# A nanobody against a helix, strand and loop surface of an Asp23 family protein

The nanobody covers a patch of an Asp23 family protein from Corynebacterium made of one face of a helix, a strand and the adjoining loops. The patch mixes hydrophobic side chains with charged ones and exposed backbone. All the structures and binding effects described here are computed predictions, and none has been measured.

Target sequence: MATLSLDTAQELVESVQAVPGVHSMHAGRFGEVALLYPKQRVQGVRFLSSRESAFEVDIVASFDAGNLYELANQVRELATSALSKEDIDLPVRVVIADIAAEDER

Starting nanobody, numbered sequentially rather than by an antibody scheme: QVQLQESGGGLVQAGGSLRLSCKASGIKYEFDLMTWYRQAPGKERELVALILEGGRTRTVDSVKGRFTISRDNVQNTVYLEMNNLKPEDTAVYYCNAMNFDLPLDYWGQGTQVTVSS

Folding the sequences together gives this model.
């Protein structure tokens, strides 16, 4: 249904990972959270199909991320902006799938 | 109207144990994420432990092996079992709940934990 260009998806993931408190993107429990392109995949983002379509971003938060709701809101804003560049108006679901250990940062 | 209420805090000697509870009311379903934070005097609020829908848990390294988070879905209550308490665990402990689909979160009022040496 909706699609996002490879360049926009890569820029989004770079921007999300630069947010203080985001450790990394998360691929889901089975590697299912990704956008697929002919020669590569962009991990941590996907389109959802349901009664109301959405865009999903999955992250691993740092152990020192602070307020996780505020973190999720920052990530949501980045994803919303990226979708807007390609005229996509979808709600964004930000999943905090895990927390990184202290020595992984 | 959703409300979170913490309980179980108090004064305890070092090496002791406490069990904190966070009861959620005014909802029909589980939150996606429930989290315990703490704030010591003069310090910023910090993450302690979290539990996801489906039961997966995580704790920060400073309390790993001593604190356990769990959930009772029948009572809509999340627990923080705190063992081998140390003076550095002294703080106000806060419960937070959120869903990933909604731009809303909920906080309790906090419960004081004081660990004397």
């Amino acid at each position: 249904m909706a699609t996002l260009s490879l360049d926009t998806a890569q820029e989004l993931v770079e921007s999300v990972q630069a947010v203080p408190g985001v450790h990394s993107m998360h691929a889901g429990r089975f590697g299912e959270v990704a956008l697929l392109y002919p020669k590569q995949r962009v991990q941590g983002v996907r389109f959802l199909s349901s009664r109301e379509s959405a865009f999903e971003v999955d992250i691993v938060a740092s152990f020192d991320a602070g307020n996780l709701y505020e973190l999720a809101n920052q990530v949501r804003e980045l994803a919303t902006s990226a979708l807007s560049k390609e005229d996509i108006d979808l709600p964004v679901r930000v999943v905090i799938a895990d927390i990184a250990a202290e020595d992984e940062r | 109207q959703v409300q979170l209420q913490e309980s179980g805090g108090g004064l305890v000697q070092a090496g002791g144990s406490l069990r904190l509870s966070c009861k959620a009311s005014g909802i029909k379903y589980e939150f996606d994420l429930m989290t315990w934070y703490r704030q010591a005097p003069g310090k910023e609020r910090e993450l302690v432990a979290l539990i996801l829908e489906g039961g997966r848990t995580r704790t920060v390294d400073s309390v790993k092996g001593r604190f356990t988070i769990s959930r009772d879905n029948v009572q809509n209550t999340v627990y923080l079992e705190m063992n081998n308490l140390k003076p550095e665990d002294t703080a106000v402990y806060y419960c937070n709940a959120m869903n990933f689909d909604l731009p809303l979160d909920y906080w309790g009022q906090g419960t004081q934990v004081t660990v004397s040496s």

## CDR3 between the helix and the strand

The first step, M34T/D105E, is predicted to stabilize the complex. In CDR3, Glu105 lies against the target's Tyr69 as the aspartate did, with the same charge and a longer reach. CDR1 position 34 has no lasting target contact before or after, so the contacts leave the gain unexplained. Both replacements are kept.

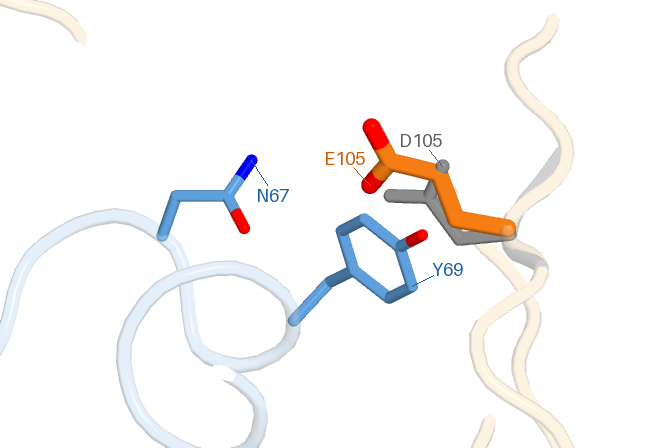
D105E beside the target's Asn67 and Tyr69, with the old side chain gray, the new one orange and target residues blue. The close-ups each come from a single predicted structure, whose polar contacts are dashed; the discussion ignores those that don't recur across predictions.

With R58H/F100K, predicted affinity falls sharply. In the best design so far, the binder's Phe100 rests along the target's Arg93 to Ile96, while Arg58 in CDR2 forms a salt bridge with the target's Asp98. The variant has no reliable modelled placement. A charged lysine probably suits that largely hydrophobic stretch poorly, though histidine may also forfeit the salt bridge.

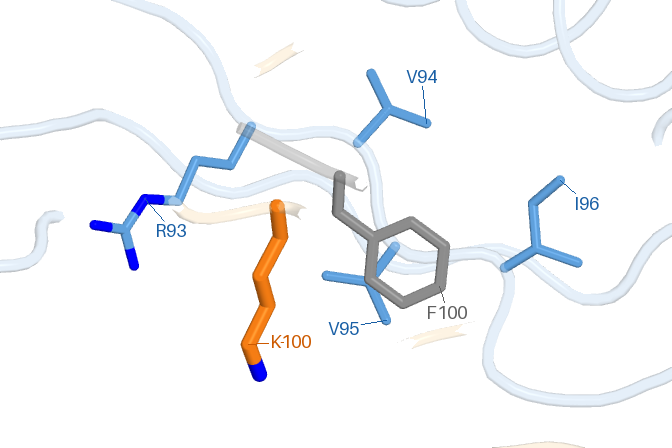
F100K with the target's Arg93, Val94, Val95 and Ile96.

F100S/D101P is also expected to be a much weaker binder, and its position on the target is uncertain. Serine lacks the phenyl ring's packing surface, while proline removes the charge that pairs the binder's Asp101 with the target's Arg93 and constrains the loop. Either could be responsible.

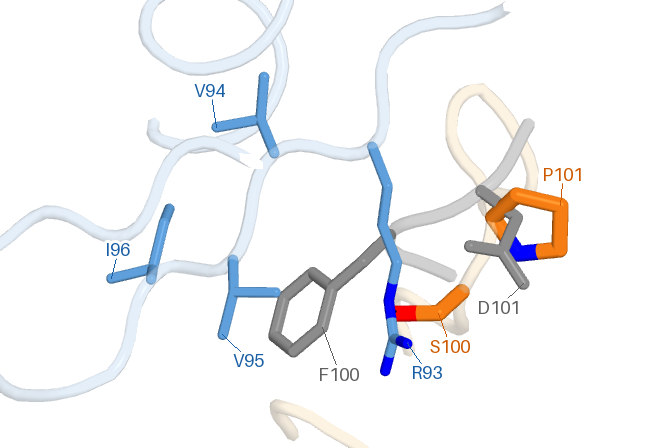
F100S/D101P near the target's Arg93 to Ile96.

## CDR2 at the Ile99 loop and CDR3 on the helix

D32W/L50K/R56W/L104V is far less likely to bind, by the model, and yields no trustworthy complex. The binder's Leu50 had packed against the target's Ile99, and its Arg56 had hydrogen-bonded to the backbone of the target's Ala97. The other two positions only grazed the target. Putting a charge beside Ile99 is a plausible cost, but so is adding two bulky tryptophans.

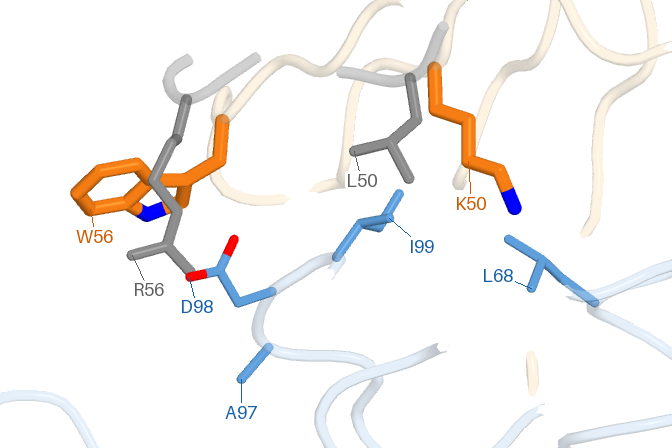
L50K/R56W with the target's Leu68, Ala97, Asp98 and Ile99.

Predicted affinity rises with R56V/M98A/P103Q/L104A, which becomes the best design so far. The binder's Val56 trades a hydrogen bond for hydrophobic contact with the target's Ile99. In CDR3, the smaller Ala98 still meets the target's Tyr69, and Ala104 only brushes it, as the leucine did. Gln103 keeps the backbone hydrogen bond to that tyrosine and adds packing against the target's Arg76.

The nanobody also shifts. Its Leu52 reaches the target's Ile96 and Ile99, and its Phe100 reaches Tyr69, while its Arg58 salt bridge and some framework Tyr37 contacts are lost. Shorter side chains may let the hydrophobic surfaces settle together, though no single replacement can be credited.

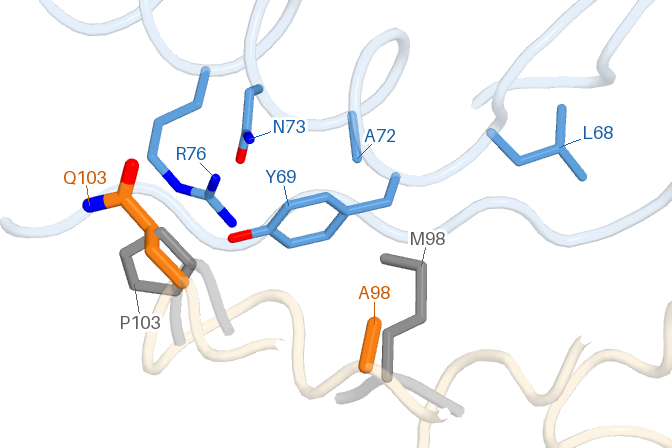
M98A/P103Q against the target's Leu68, Tyr69, Ala72, Asn73 and Arg76.

The next step, L50Y/A98M/F100L/A104V, is predicted to destabilize the complex severely. Beforehand, the binder's Leu50 touches the target's Leu68, and its Phe100 sits among the target's Tyr69, Ala72 and Ile96. No dependable structure emerges afterwards. Enlarging three side chains while removing that ring may spoil the shifted fit.

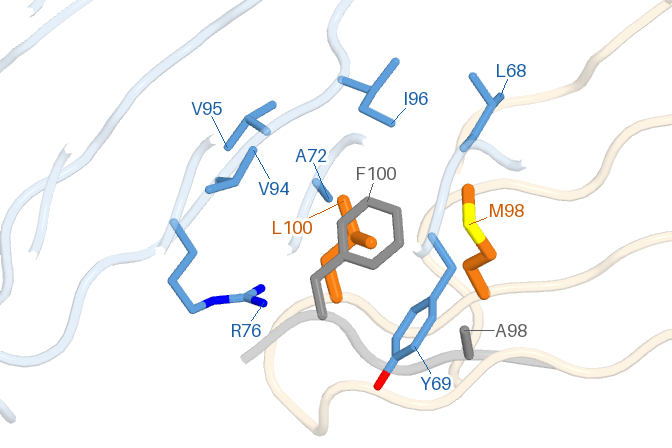
A98M/F100L with target residues including Tyr69, Ala72 and Ile96.

## Around the target's Leu68 and Tyr69

L33V/G54N is expected to be a stronger binder and is carried forward. In CDR2, where glycine made no steady contact, Asn54 hydrogen-bonds to the backbone of the target's Ala97, the partner Arg56 once held. In CDR1, Val33 stays on the target's Leu68 but leaves Tyr69. The binder's Phe100 now also reaches Leu68, and its Glu105 hydrogen-bonds to the target's Asn67. The gain could come from the polar bonds, the repacking or both.

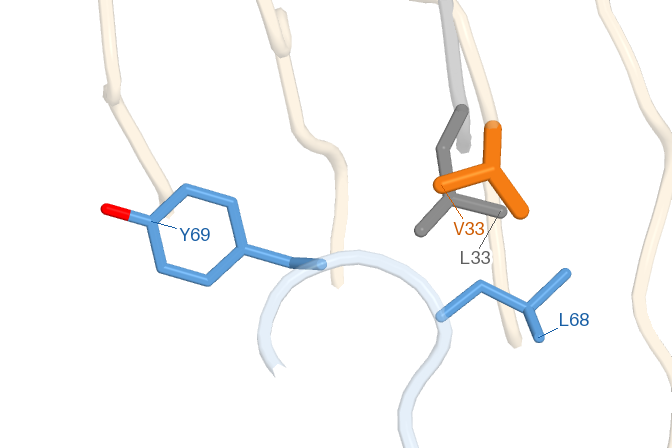
L33V beside the target's Leu68 and Tyr69.

F100Y/A104L lowers predicted affinity. The binder's Tyr100 keeps the ring against the target's Tyr69, Ala72 and Ile96 but loses Leu68, and position 104 remains marginal. The target's Arg76 gains a hydrogen bond from the Tyr100 backbone and a salt bridge with the binder's Asp101, apparently without compensating. The added hydroxyl may sit poorly in this hydrophobic spot.

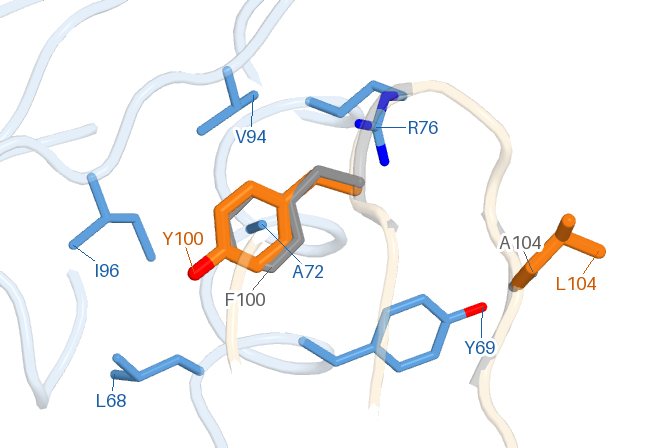
F100Y/A104L with target residues including Leu68, Tyr69, Arg76 and Ile96.

R58N/D101G leaves predicted affinity about unchanged and is not kept. The binder's Arg58 had lain along the target's Phe63 to Ala65 loop. The shorter Asn58 retains a hydrogen bond to the Phe63 backbone and contact with the target's Ile99, and framework Leu47 picks up the target's Gly66. The binder's Gly101 gives up the salt bridge to Arg93 on the strand, suggesting that this pair is dispensable or its loss is offset.

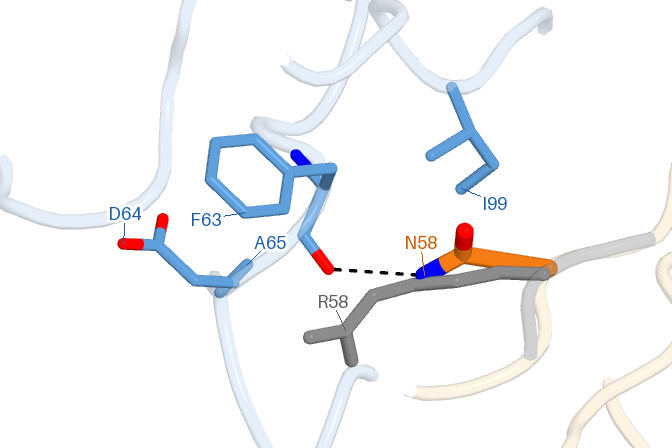
R58N with the target's Phe63, Asp64, Ala65 and Ile99.

By the model, A98Y/E105W makes binding much less likely. Both binder positions had rested on the target's Tyr69, with Glu105 also bonding to its Asn67. The variant cannot be placed with confidence, but two large rings would plausibly crowd the start of the helix.

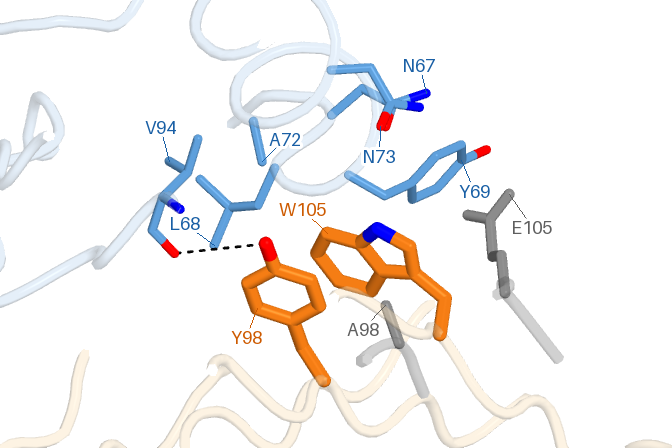
A98Y/E105W near target residues including Asn67, Leu68 and Tyr69.

## From the target's Ile99 across to Arg76

L52M/T59F is predicted to destabilize the complex. The binder's Met52 covers the target's Ile96 and Ile99 just as leucine did, and its position 59 loses only a glancing contact with the target's Phe63. The contacts offer little explanation, although a flexible methionine may cost more to hold in place.

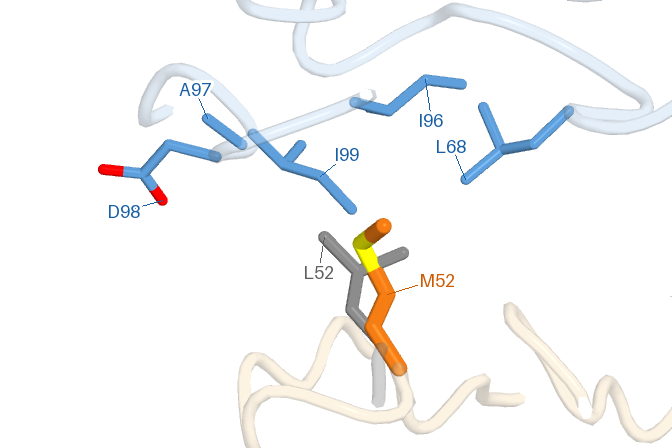
L52M with the target's Leu68 and Ile96 to Ile99.

Predicted affinity falls steeply with V33D/F100T. The binder's Asp33 leaves the target's Leu68, and of the target side chains that Phe100 covered, Thr100 packs only against Ala72. The binder's Leu50 also loses Leu68, and its Val56 loses Ile99. The likely cause is a general thinning of hydrophobic contact, which new backbone hydrogen bonds do not repay.

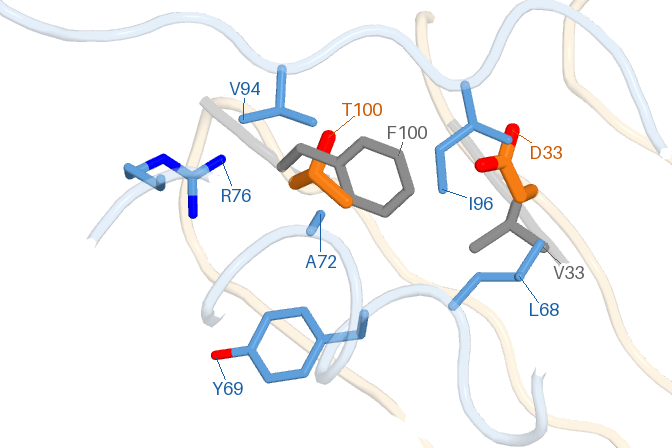
V33D/F100T with target residues including Leu68, Tyr69, Ala72 and Ile96.

L50H/L52F is expected to bind far more weakly. Both rings keep the leucines' partners, and Phe52 adds the target's Leu68. Around them, however, the binder loses the hydrogen bonds from its Tyr37 and Asn54 and the packing of its Val56, even as its Arg58 regains the salt bridge to the target's Asp98. The rigid rings may be displacing their neighbors.

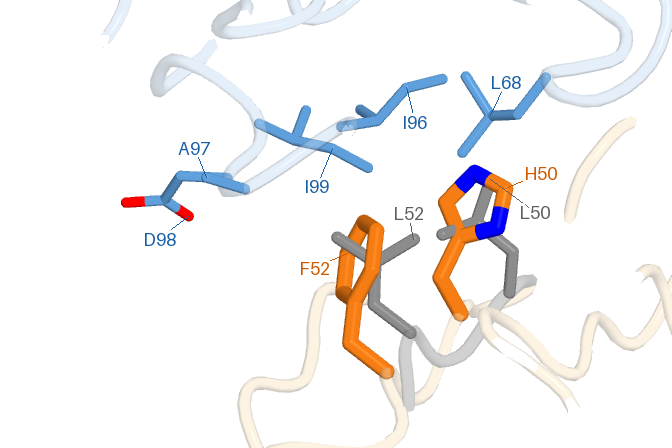
L50H/L52F facing the target's Leu68 and Ile96 to Ile99.

For V56Y/F100I/Q103D/E105N, the prediction is a greatly destabilized complex, with no credible bound arrangement. The step enlarges the side chain on the target's Ile99, swaps the binder's flat Phe100 for a branched residue, and shortens the side chains that reach the target's Arg76 and Asn67. These effects cannot be separated.

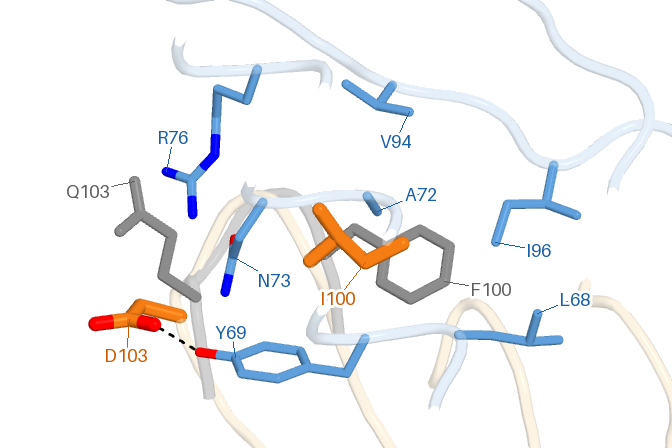
F100I/Q103D with target residues including Tyr69, Ala72, Arg76 and Ile96.

V33P/Q103E brings a large fall in predicted affinity. The contacts do not explain it: the binder's Pro33 still meets the target's Leu68, and its Glu103 keeps the target's Tyr69 and Arg76. Proline may strain CDR1, or the glutamate may pay a price for shedding water, since it forms no salt bridge with the arginine.

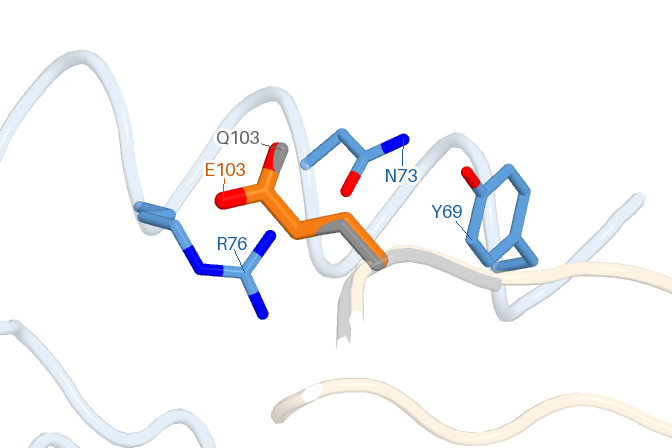
Q103E beside the target's Tyr69, Asn73 and Arg76.

V33D/L52V is less likely to bind, by the model. The binder's shortened Val52 only skims the target's Leu68, Ile96 and Ile99, while its Asp33 holds a charge against Leu68. Both look unfavorable. The loss is milder than with V33D/F100T, hinting that removing Phe100 weighs heavily in that pair.

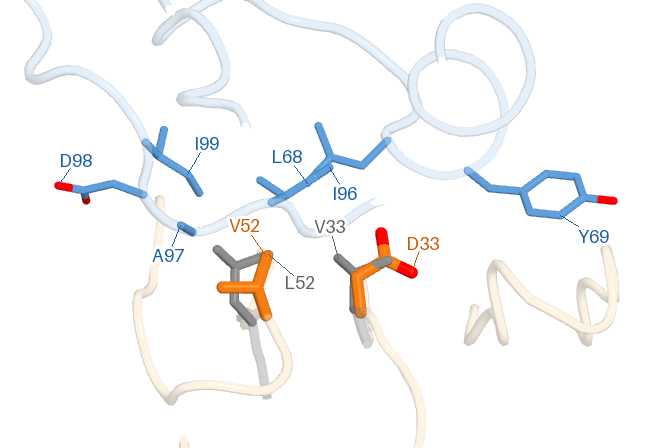
V33D/L52V with target residues including Leu68, Tyr69, Ile96 and Ile99.

## The whole interface

The best design overall comes from the L33V/G54N step and carries L33V/M34T/G54N/R56V/M98A/P103Q/L104A/D105E. It is expected to be a much stronger binder than the starting nanobody, and its interface is modelled with confidence.

Final sequence: QVQLQESGGGLVQAGGSLRLSCKASGIKYEFDVTTWYRQAPGKERELVALILENGVTRTVDSVKGRFTISRDNVQNTVYLEMNNLKPEDTAVYYCNAANFDLQAEYWGQGTQVTVSS

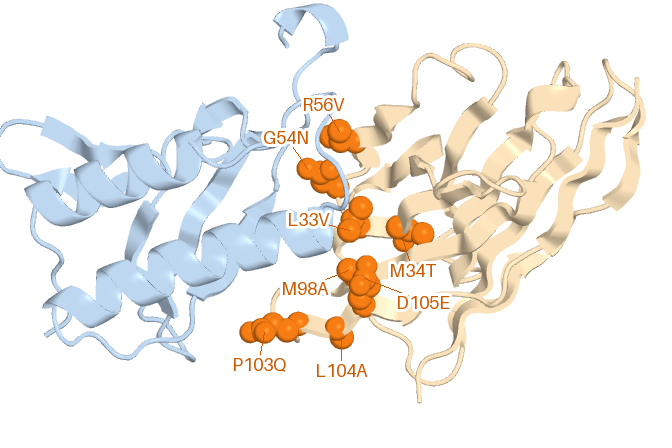
The final complex, with the target pale blue, the binder pale orange and side chains that differ from the start as orange spheres.

The predictions favor close hydrophobic cover of the target's Leu68, Tyr69, Ala72, Ile96 and Ile99. On the binder, that means phenylalanine at 100, leucines at 50 and 52, valines at 33 and 56, and a small residue at 98. Every step that replaces Phe100 loses ground, the one with tyrosine least, although none changes it alone.

Around this center, the favored binder has polar side chains: Asn54 and Arg58 bond to target backbone, Tyr37 and Glu105 bond to the target's Asn67, and Gln103 lies against the target's Arg76. Salt bridges from binder positions 58 and 101 appear negotiable. The predictions argue against charges on the hydrophobic patch, rings in place of the two leucines, and bulky aromatics at 98 and 105, with the caution that each lesson comes from replacements made in combination.